The target is the protein-tyrosine-phosphatase from Endozoicomonadaceae, possibly a single domain of it.

Target sequence: MIIRVLFVCLGNICRSPTAHGVFVKQIVDAGLSENIHVDSAGTSGWHKGSLPDSRSMEVALAKGYDLSFIRSRQVLLDDYRKQDLILAMDKENLETLRSQCPEEFQQKLGLFLSFVDSVSAREVPDPYYDGDENFEQVLSLIEDGGFALLKHLQKSHASGLCSFPMGA

Starting binder, a 79-residue minibinder: QLEEQYNYPKKELKKFRKDFKKYIKEKFKKKVKDTDDAEERFKIFKEVEKEFFDTELYKKFLKIDKKYKILRKLKKALQ

Structure prediction before any mutation:
Amino acid sequence: MIIRVLFVCLGNICRSPTAHGVFVKQIVDAGLSENIHVDSAGTSGWHKGSLPDSRSMEVALAKGYDLSFIRSRQVLLDDYRKQDLILAMDKENLETLRSQCPEEFQQKLGLFLSFVDSVSAREVPDPYYDGDENFEQVLSLIEDGGFALLKHLQKSHASGLCSFPMGA
Amino acid sequence: QLEEQYNYPKKELKKFRKDFKKYIKEKFKKKVKDTDDAEERFKIFKEVEKEFFDTELYKKFLKIDKKYKILRKLKKALQ
């Protein structure tokens, strides 16, 4: 059984590609490559076809995450059906997803950082027009989120359940 | 001079990105008010985006964004 995870931000060039590449490596390191499939997309098609932002790629590569296989794409209607978890980087992303998502799939949507125990409503800030320091901070948040998500999926895989933490 | 040019478009670009998100959200919400069908909602969202991307304002933004990216690369190369 394969669990399908989709990371979503606005443009799919900074935050969601970083989450994509980070989580792929975390999955590989955990030996779960055959159990978890990872993808990323944007709520907007603004950057369709583009590589991730060079600043995101640079900070990620410095920590061993290769994002160069990722090309920006917009969320498709079929994603709501095919994916098991659709994880928004911030509340604006989540609101957009909920506004388009068929009623029967709404339970698949939630905030990425809801898996981190310390703050249930935590968001990954948009670094696009910010300095390089913000890209490093975004990467660090994403690493924390990815480890928490992986821990949750390992528990859910053993139980056969795939759901968001209560209190999100 | 490069530093001055580098800073020139940044505030405008941030505002434009905020205006883009607001435009899409408000226009989409208004248009889907009477529609429950997921395929129709998705089609409307794409139409609202296309409407925005066809504006002269967006085309002006693209020119400014391209200049900012070039200046950013030049600033990094001088480090």

Structures and effects alike were computed, each effect being read from how a structure prediction model scored the interface, and no experiment has confirmed any of them.

The first variant carried L13A/R41N and was compared with the starting binder, the first reference. Leu13, on the binder's helix 1, lay against the target's Tyr129, while Arg41, on helix 2, hydrogen-bonded to the backbone of the target's Ser99. Predicted affinity fell sharply, and the model found no dependable placement for the binder, so no new contacts could be read. Asn is shorter than Arg and carries no charge, so a lost hold on Ser99 may have contributed, but the two edits cannot be separated. The reference stayed as it was.

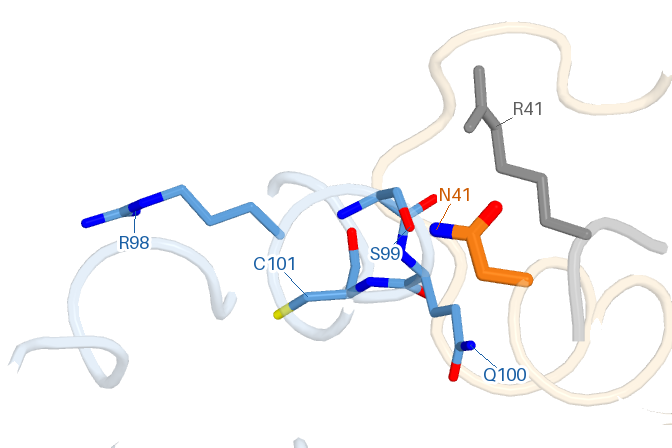
R41N, with the variant laid onto the earlier design's pose, beside the target's Arg98, Ser99, Gln100 and Cys101; the old side chain is gray, the new one orange and the target's residues blue. These views use one predicted model apiece and draw its polar contacts as dashes; the text goes by what most predictions agree on, which may be fewer bonds.

The next variant combined K14Y/R17I/K69F/R72E. On helix 1, Lys14 packed against the target's Tyr129 and formed a salt bridge with its Asp130, and Arg17 paired with Asp126 while lying on Tyr128 and Tyr129. On helix 3, Lys69 only grazed Tyr128, and Arg72 packed on the target's Arg55 despite the matching charge. Predicted affinity dropped a long way, again without a trustworthy pose. Four positive side chains had gone from a binder facing several target acids, which may have weakened the attraction between the two, though the blame cannot be assigned to any one edit. The reference was kept.

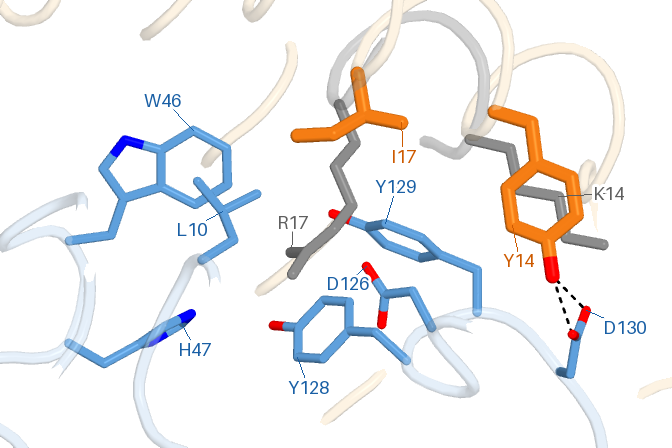
R17I and K14Y near the target's Leu10, Trp46, His47, Asp126, Tyr128, Tyr129 and Asp130.

K10R/F45Y/K46Q/Y58F came next. Lys10, on helix 1, had only light contact with the target's Tyr129. On helix 2, Phe45 packed on Thr43, Thr96 and Gln100, and Lys46 brushed Gln74. Tyr58, on helix 3, both packed on and hydrogen-bonded to Trp46. Predicted affinity rose, and all four edits were carried into a new reference. Arg10 now packed on Tyr129 and hydrogen-bonded to its backbone, Tyr45 kept Thr96 and Gln100 but left Thr43, Gln46 still only brushed Gln74, and Phe58 held its packing on Trp46 without the hydrogen bond. The firmer grip of Arg10 is a plausible source of the gain, but the variant did not isolate it.

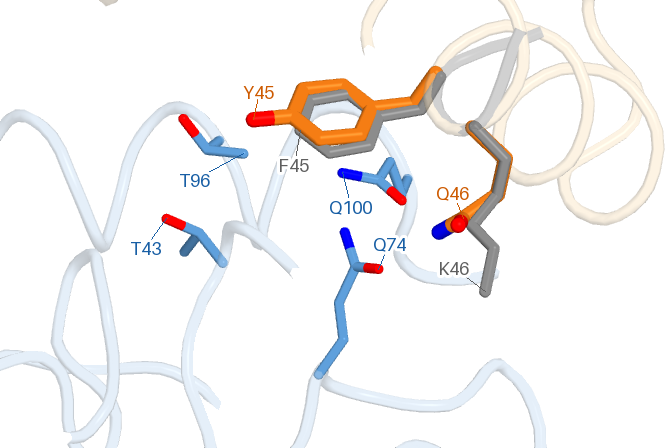
F45Y and K46Q beside the target's Thr43, Gln74, Thr96 and Gln100.

L13N/R41H returned to two positions already met. In the reference, Leu13 packed on the target's Tyr129 and Arg41 hydrogen-bonded to the backbone of Ser99. Predicted affinity fell steeply, and neither edit was kept. Both contacts survived, with Asn13 against Tyr129 and His41 bonded to the Ser99 backbone, but the neighboring Lys14 lost both Tyr129 and its salt bridge with Asp130. Polar Asn is probably a poorer partner than Leu for an aromatic ring, although that alone hardly accounts for so large a fall.

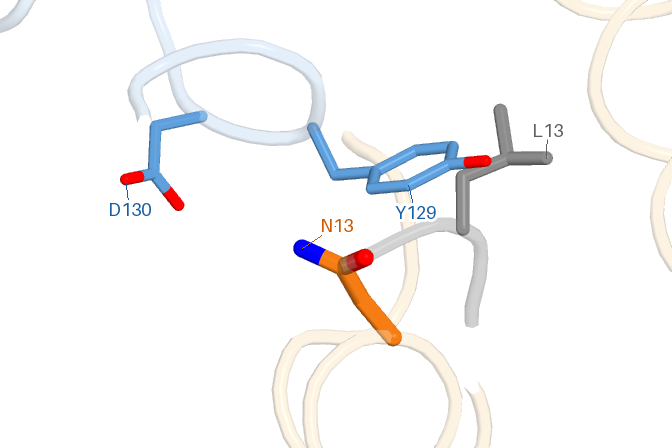
L13N, with the old binder laid onto the new pose, beside the target's Tyr129 and Asp130.

L13I/K14E stayed on the same stretch of helix 1, where Leu13 packed on the target's Tyr129 and Lys14 joined that packing while pairing with Asp130. Predicted affinity fell, and the reference did not change. Ile13 and Glu14 both still lay on Tyr129, and Arg10 took over the salt bridge with Asp130. Glu14 placed a negative charge near an aspartate, and that repulsion is the likeliest reason for the loss.

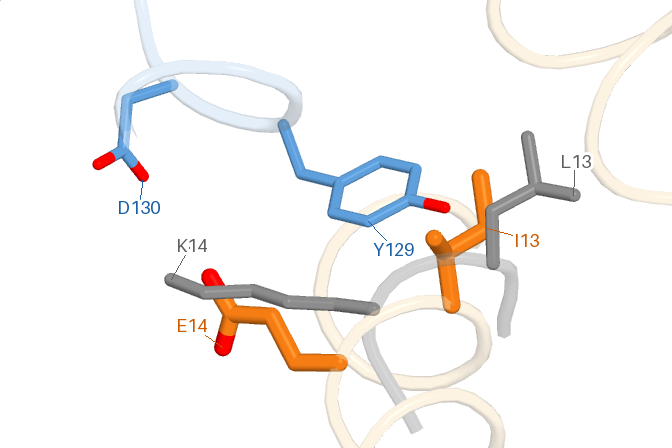
K14E and L13I beside the target's Tyr129 and Asp130.

K14I/E49D gave position 14 a neutral side chain instead. Lys14 had the contacts just described, and Glu49, on helix 2, packed on the target's Ser44 and hydrogen-bonded to Ser44, Gln74 and the backbone of Gly45. Predicted affinity was essentially unchanged, so the reference stood. Ile14 kept Tyr129, Arg10 again picked up Asp130, and the shorter Asp49 held everything except Gln74. The substitute salt bridge may have offset the one lost with Lys14, this time with no added negative charge at that position.

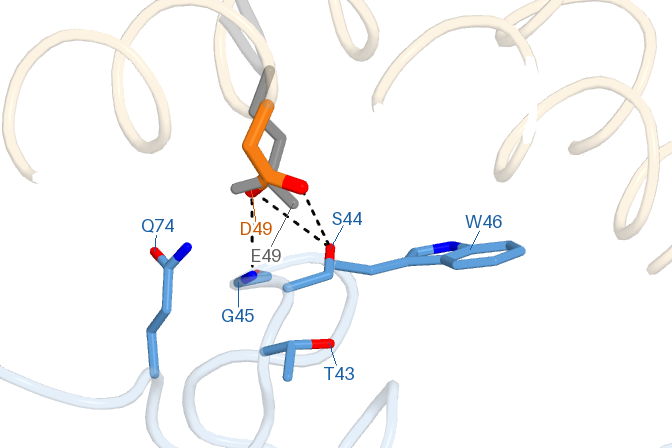
E49D beside the target's Thr43, Ser44, Gly45, Trp46 and Gln74.

F20A/E49S trimmed two side chains. Phe20, on helix 1, packed on the target's Trp46, and Glu49 made the hydrogen bonds to Ser44, Gln74 and the Gly45 backbone. Predicted affinity fell heavily, the binder's placement became unreliable, and the reference was retained. Ser is shorter than Glu and uncharged, so it may not have kept that network, but the loss belongs to the pair and cannot be divided.

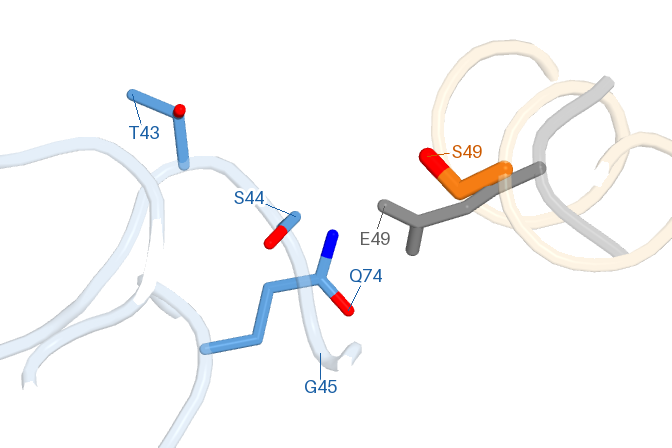
E49S beside the target's Thr43, Ser44, Gly45 and Gln74.

Y45V/D65I followed. Tyr45 packed on the target's Thr96 and Gln100, and Asp65, on helix 3, lightly touched Tyr128 and Tyr129. The result was another large drop in predicted affinity, with no pose firm enough to interpret, and both edits were dropped. Val offers much less surface than Tyr, and Ile cannot hydrogen-bond through its side chain as Asp can; either change could have hurt.

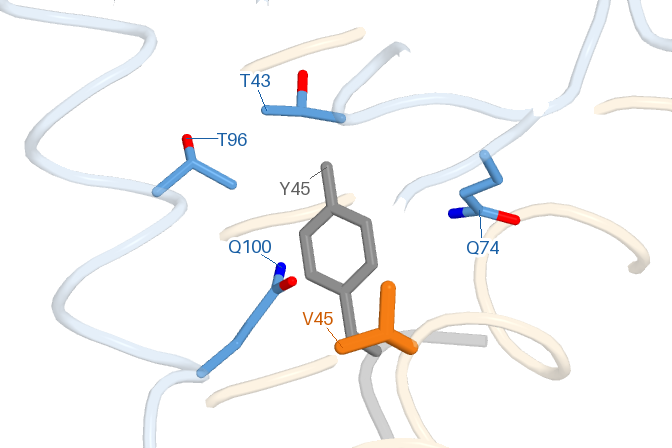
Y45V beside the target's Thr43, Gln74, Thr96 and Gln100.

L13F/F58P/F61L/D65E put one edit on helix 1 and three on helix 3. Leu13 packed on the target's Tyr129, Phe58 and Phe61 both packed on Trp46, and Asp65 made slight contact with Tyr128 and Tyr129. Predicted affinity fell, leaving the reference in place. Phe13 stayed on Tyr129 and Glu65 gained packing and a hydrogen bond at Tyr128, but Pro58 and Leu61 had no lasting contact with the target, and Phe20 also came away from Trp46. The likely cause is this lost aromatic packing around Trp46, perhaps made worse by proline, which fits poorly within a helix.

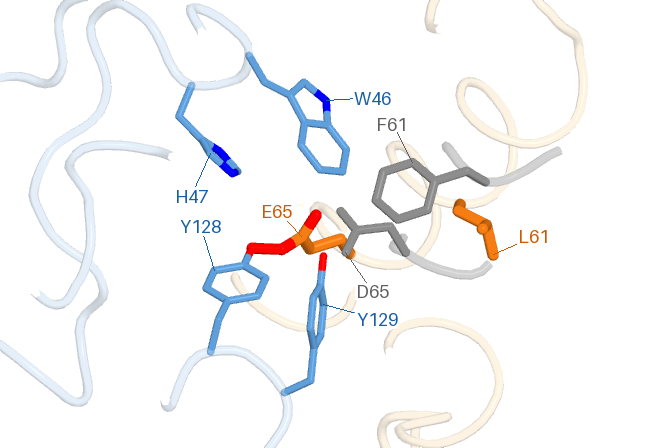
D65E and F61L near the target's Trp46, His47, Tyr128 and Tyr129.

E12L/R17M went back to helix 1. Glu12 had no steady contact with the target. Arg17 packed on Leu10 and Tyr129 and formed a salt bridge with Asp126, but it also sat near the like-charged Arg15 of the target. Predicted affinity rose, and both edits entered the new reference. Leu12 still touched nothing, while Met17 packed on Trp46 and Tyr129, and Arg10 added a salt bridge with Asp130. A nonpolar side chain between two aromatic residues, free of the clash with Arg15, may have been worth more than the lost salt bridge.

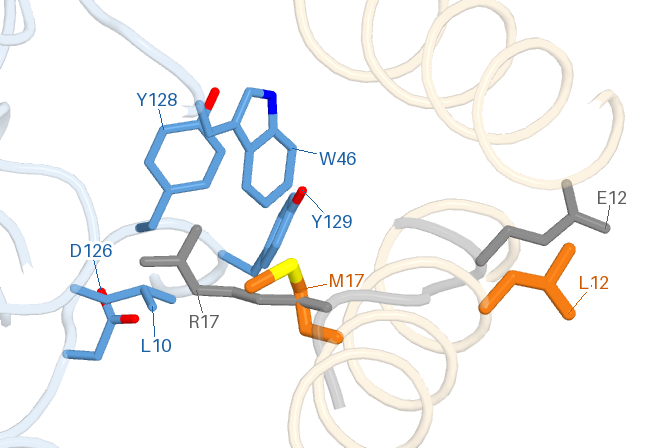
R17M and E12L near the target's Leu10, Trp46, Asp126, Tyr128 and Tyr129.

L13A/F20G shortened two side chains on helix 1. Leu13 packed on the target's Tyr129, whereas Phe20, in this reference, only skimmed Ser44. Predicted affinity rose again, and both edits were carried forward. Ala13 still packed on Tyr129, and Gly20 made no steady contact. Little was given up at the interface, but the contacts do not show where the gain came from. Ala13 had appeared earlier in a pair that fared very badly, so its effect seems to depend on what accompanies it.

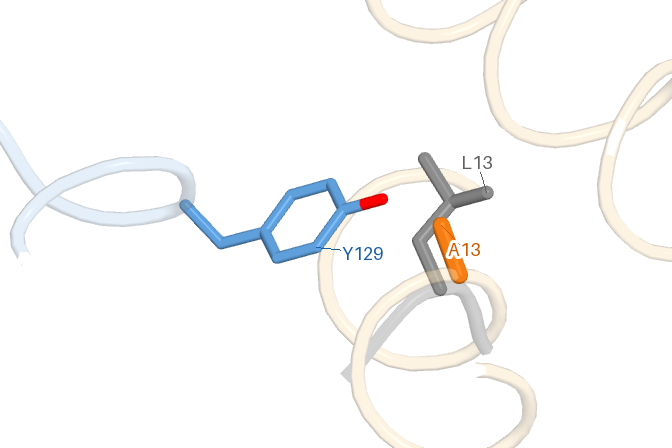
L13A beside the target's Tyr129.

R10W/R41K replaced two arginines. Arg10 packed on the target's Tyr129 and hydrogen-bonded to its backbone, while Arg41 now had only light contact with Ser99 and Gln100. Predicted affinity fell a long way, and the reference was unchanged. Trp10 still packed on Tyr129 but lost the hydrogen bond, and Lys41 barely reached Ser99. Trp supplies an aromatic surface but no positive charge beside Asp130, which may explain part of the damage; the share due to Lys41 is unknown.

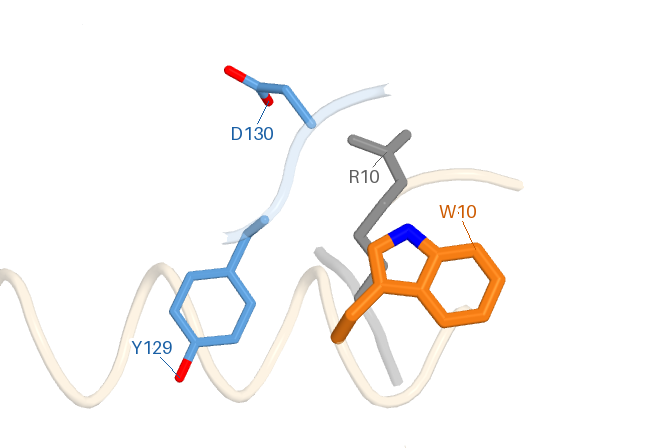
R10W beside the target's Tyr129 and Asp130.

F42M/Y45R/Q46R/L62R changed three residues on helix 2 and one on helix 3. Phe42 packed on the target's Leu76 and Leu77, Tyr45 on Thr96 and Gln100, and Leu62 on Trp46, while Gln46 lightly touched Gln74. Predicted affinity fell, and none of the four was kept. Met42 reached further, adding Tyr80 and Gln100, and Arg46 hydrogen-bonded to the backbone of Val75. Against that, Arg45 kept only Gln100 and Arg62 lost Trp46 altogether. Putting charge where nonpolar or aromatic surface had been packing probably outweighed the new contacts.

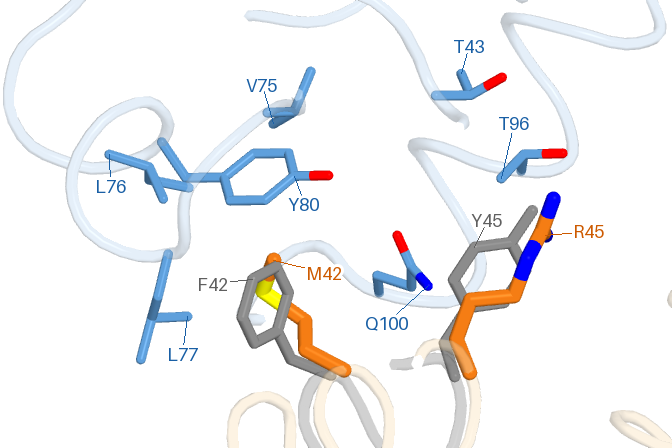
F42M and Y45R beside the target's Thr43, Val75, Leu76, Leu77, Tyr80, Thr96 and Gln100.

E26D/F28Y made two conservative changes on helix 1. Glu26 had no steady contact, and Phe28 packed on the target's Ser99. Predicted affinity barely moved, so the reference remained. Asp26 was equally idle, and Tyr28 kept its packing while adding a hydrogen bond to Ser99. Lys14, however, lost its salt bridge with Asp130, which may have cancelled that small benefit.

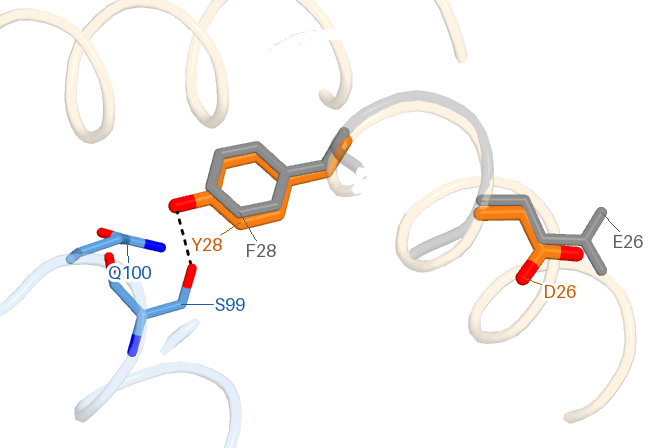
F28Y and E26D near the target's Ser99 and Gln100.

A38Y/E49D/F58P/F61V spread over helices 2 and 3. Ala38 packed on the target's Pro102, Glu49 held Ser44, Gln74 and the Gly45 backbone, and Phe58 and Phe61 packed on Trp46. Predicted affinity fell sharply, and the reference stood. Many contacts nonetheless survived: Tyr38 added Leu77, Asp49 lost only Gln74, and both Pro58 and Val61 still touched Trp46. Tyr68, though, lost its hold on Tyr128 and Tyr129. Proline's poor fit within a helix is a reasonable suspect, but the contacts do not fully explain the size of the drop.

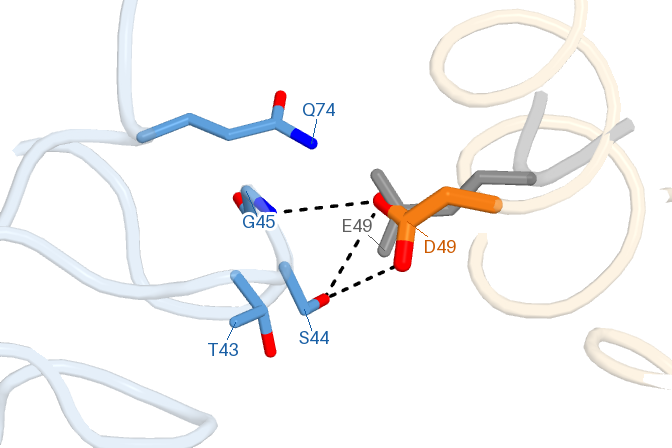
E49D beside the target's Thr43, Ser44, Gly45 and Gln74.

A38G/E49M changed two helix 2 positions. Ala38 packed on the target's Pro102, and Glu49 made its hydrogen bonds to Ser44, Gln74 and the Gly45 backbone. Predicted affinity fell, and neither edit was retained. Gly38 merely grazed Gln100 and Pro102, while Met49 packed on Ser44 without any of the hydrogen bonds. Arg41 did gain a bond to the Cys101 backbone, and Gln46 one to Gln74. Met's nonpolar side chain is a poor substitute for Glu in this polar pocket, the likeliest reason for the loss.

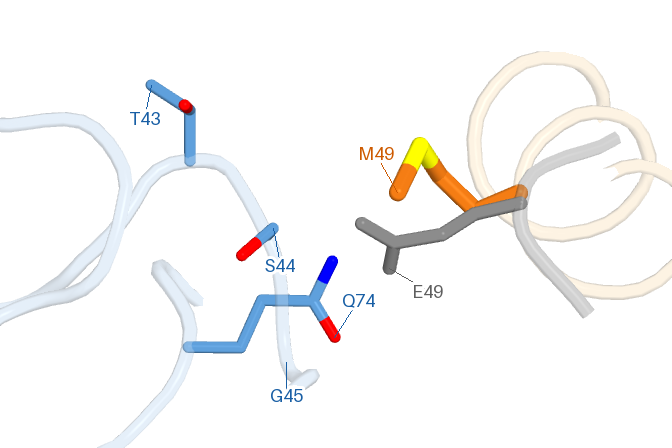
E49M beside the target's Thr43, Ser44, Gly45 and Gln74.

The best design overall was therefore the reference set by L13A/F20G, which also carried K10R/F45Y/K46Q/Y58F and E12L/R17M. Its predicted affinity was far above that of the starting binder.

Best design: QLEEQYNYPRKLAKKFMKDGKKYIKEKFKKKVKDTDDAEERFKIYQEVEKEFFDTELFKKFLKIDKKYKILRKLKKALQ

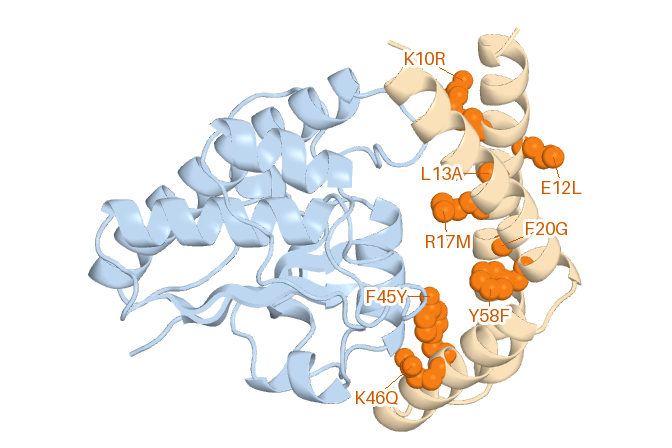
The whole complex, with the target pale blue, the binder pale orange and the side chains that differ from the start shown as orange spheres.

For this target, the predictions favor a binder whose helix 1 meets Tyr129 and Asp130 with a mix of positive and nonpolar side chains. Arg at 10 looks valuable, and Trp there coincided with a large loss. Lys at 14 suits Asp130; Ile was tolerated in one pairing, but Glu is best avoided. Met at 17 did well beside Trp46 and Tyr129, and small Ala at 13 was accepted in the best design, though not in every combination.

Trp46 appears to want nonpolar, largely aromatic company from helix 3: Phe at 58 and 61, and Leu at 62. Both variants with Pro58 lost predicted affinity, as did the one with Arg62, always alongside other edits. On helix 2, Tyr at 45 is favored over Val or Arg against Thr96 and Gln100, and Phe at 42 serves Leu76 and Leu77.

The polar patch of Ser44, Gly45 and Gln74 calls for an acid at 49. Glu is the safest choice, Asp had mixed results, and Ser and Met came with losses. Ala at 38 fits against Pro102, and Arg at 41 is worth keeping, since Asn, His and Lys all accompanied large drops. Asp at 65 also outlasted Ile and Glu. Most of these edits were tested in groups, so the lessons for single positions remain provisional.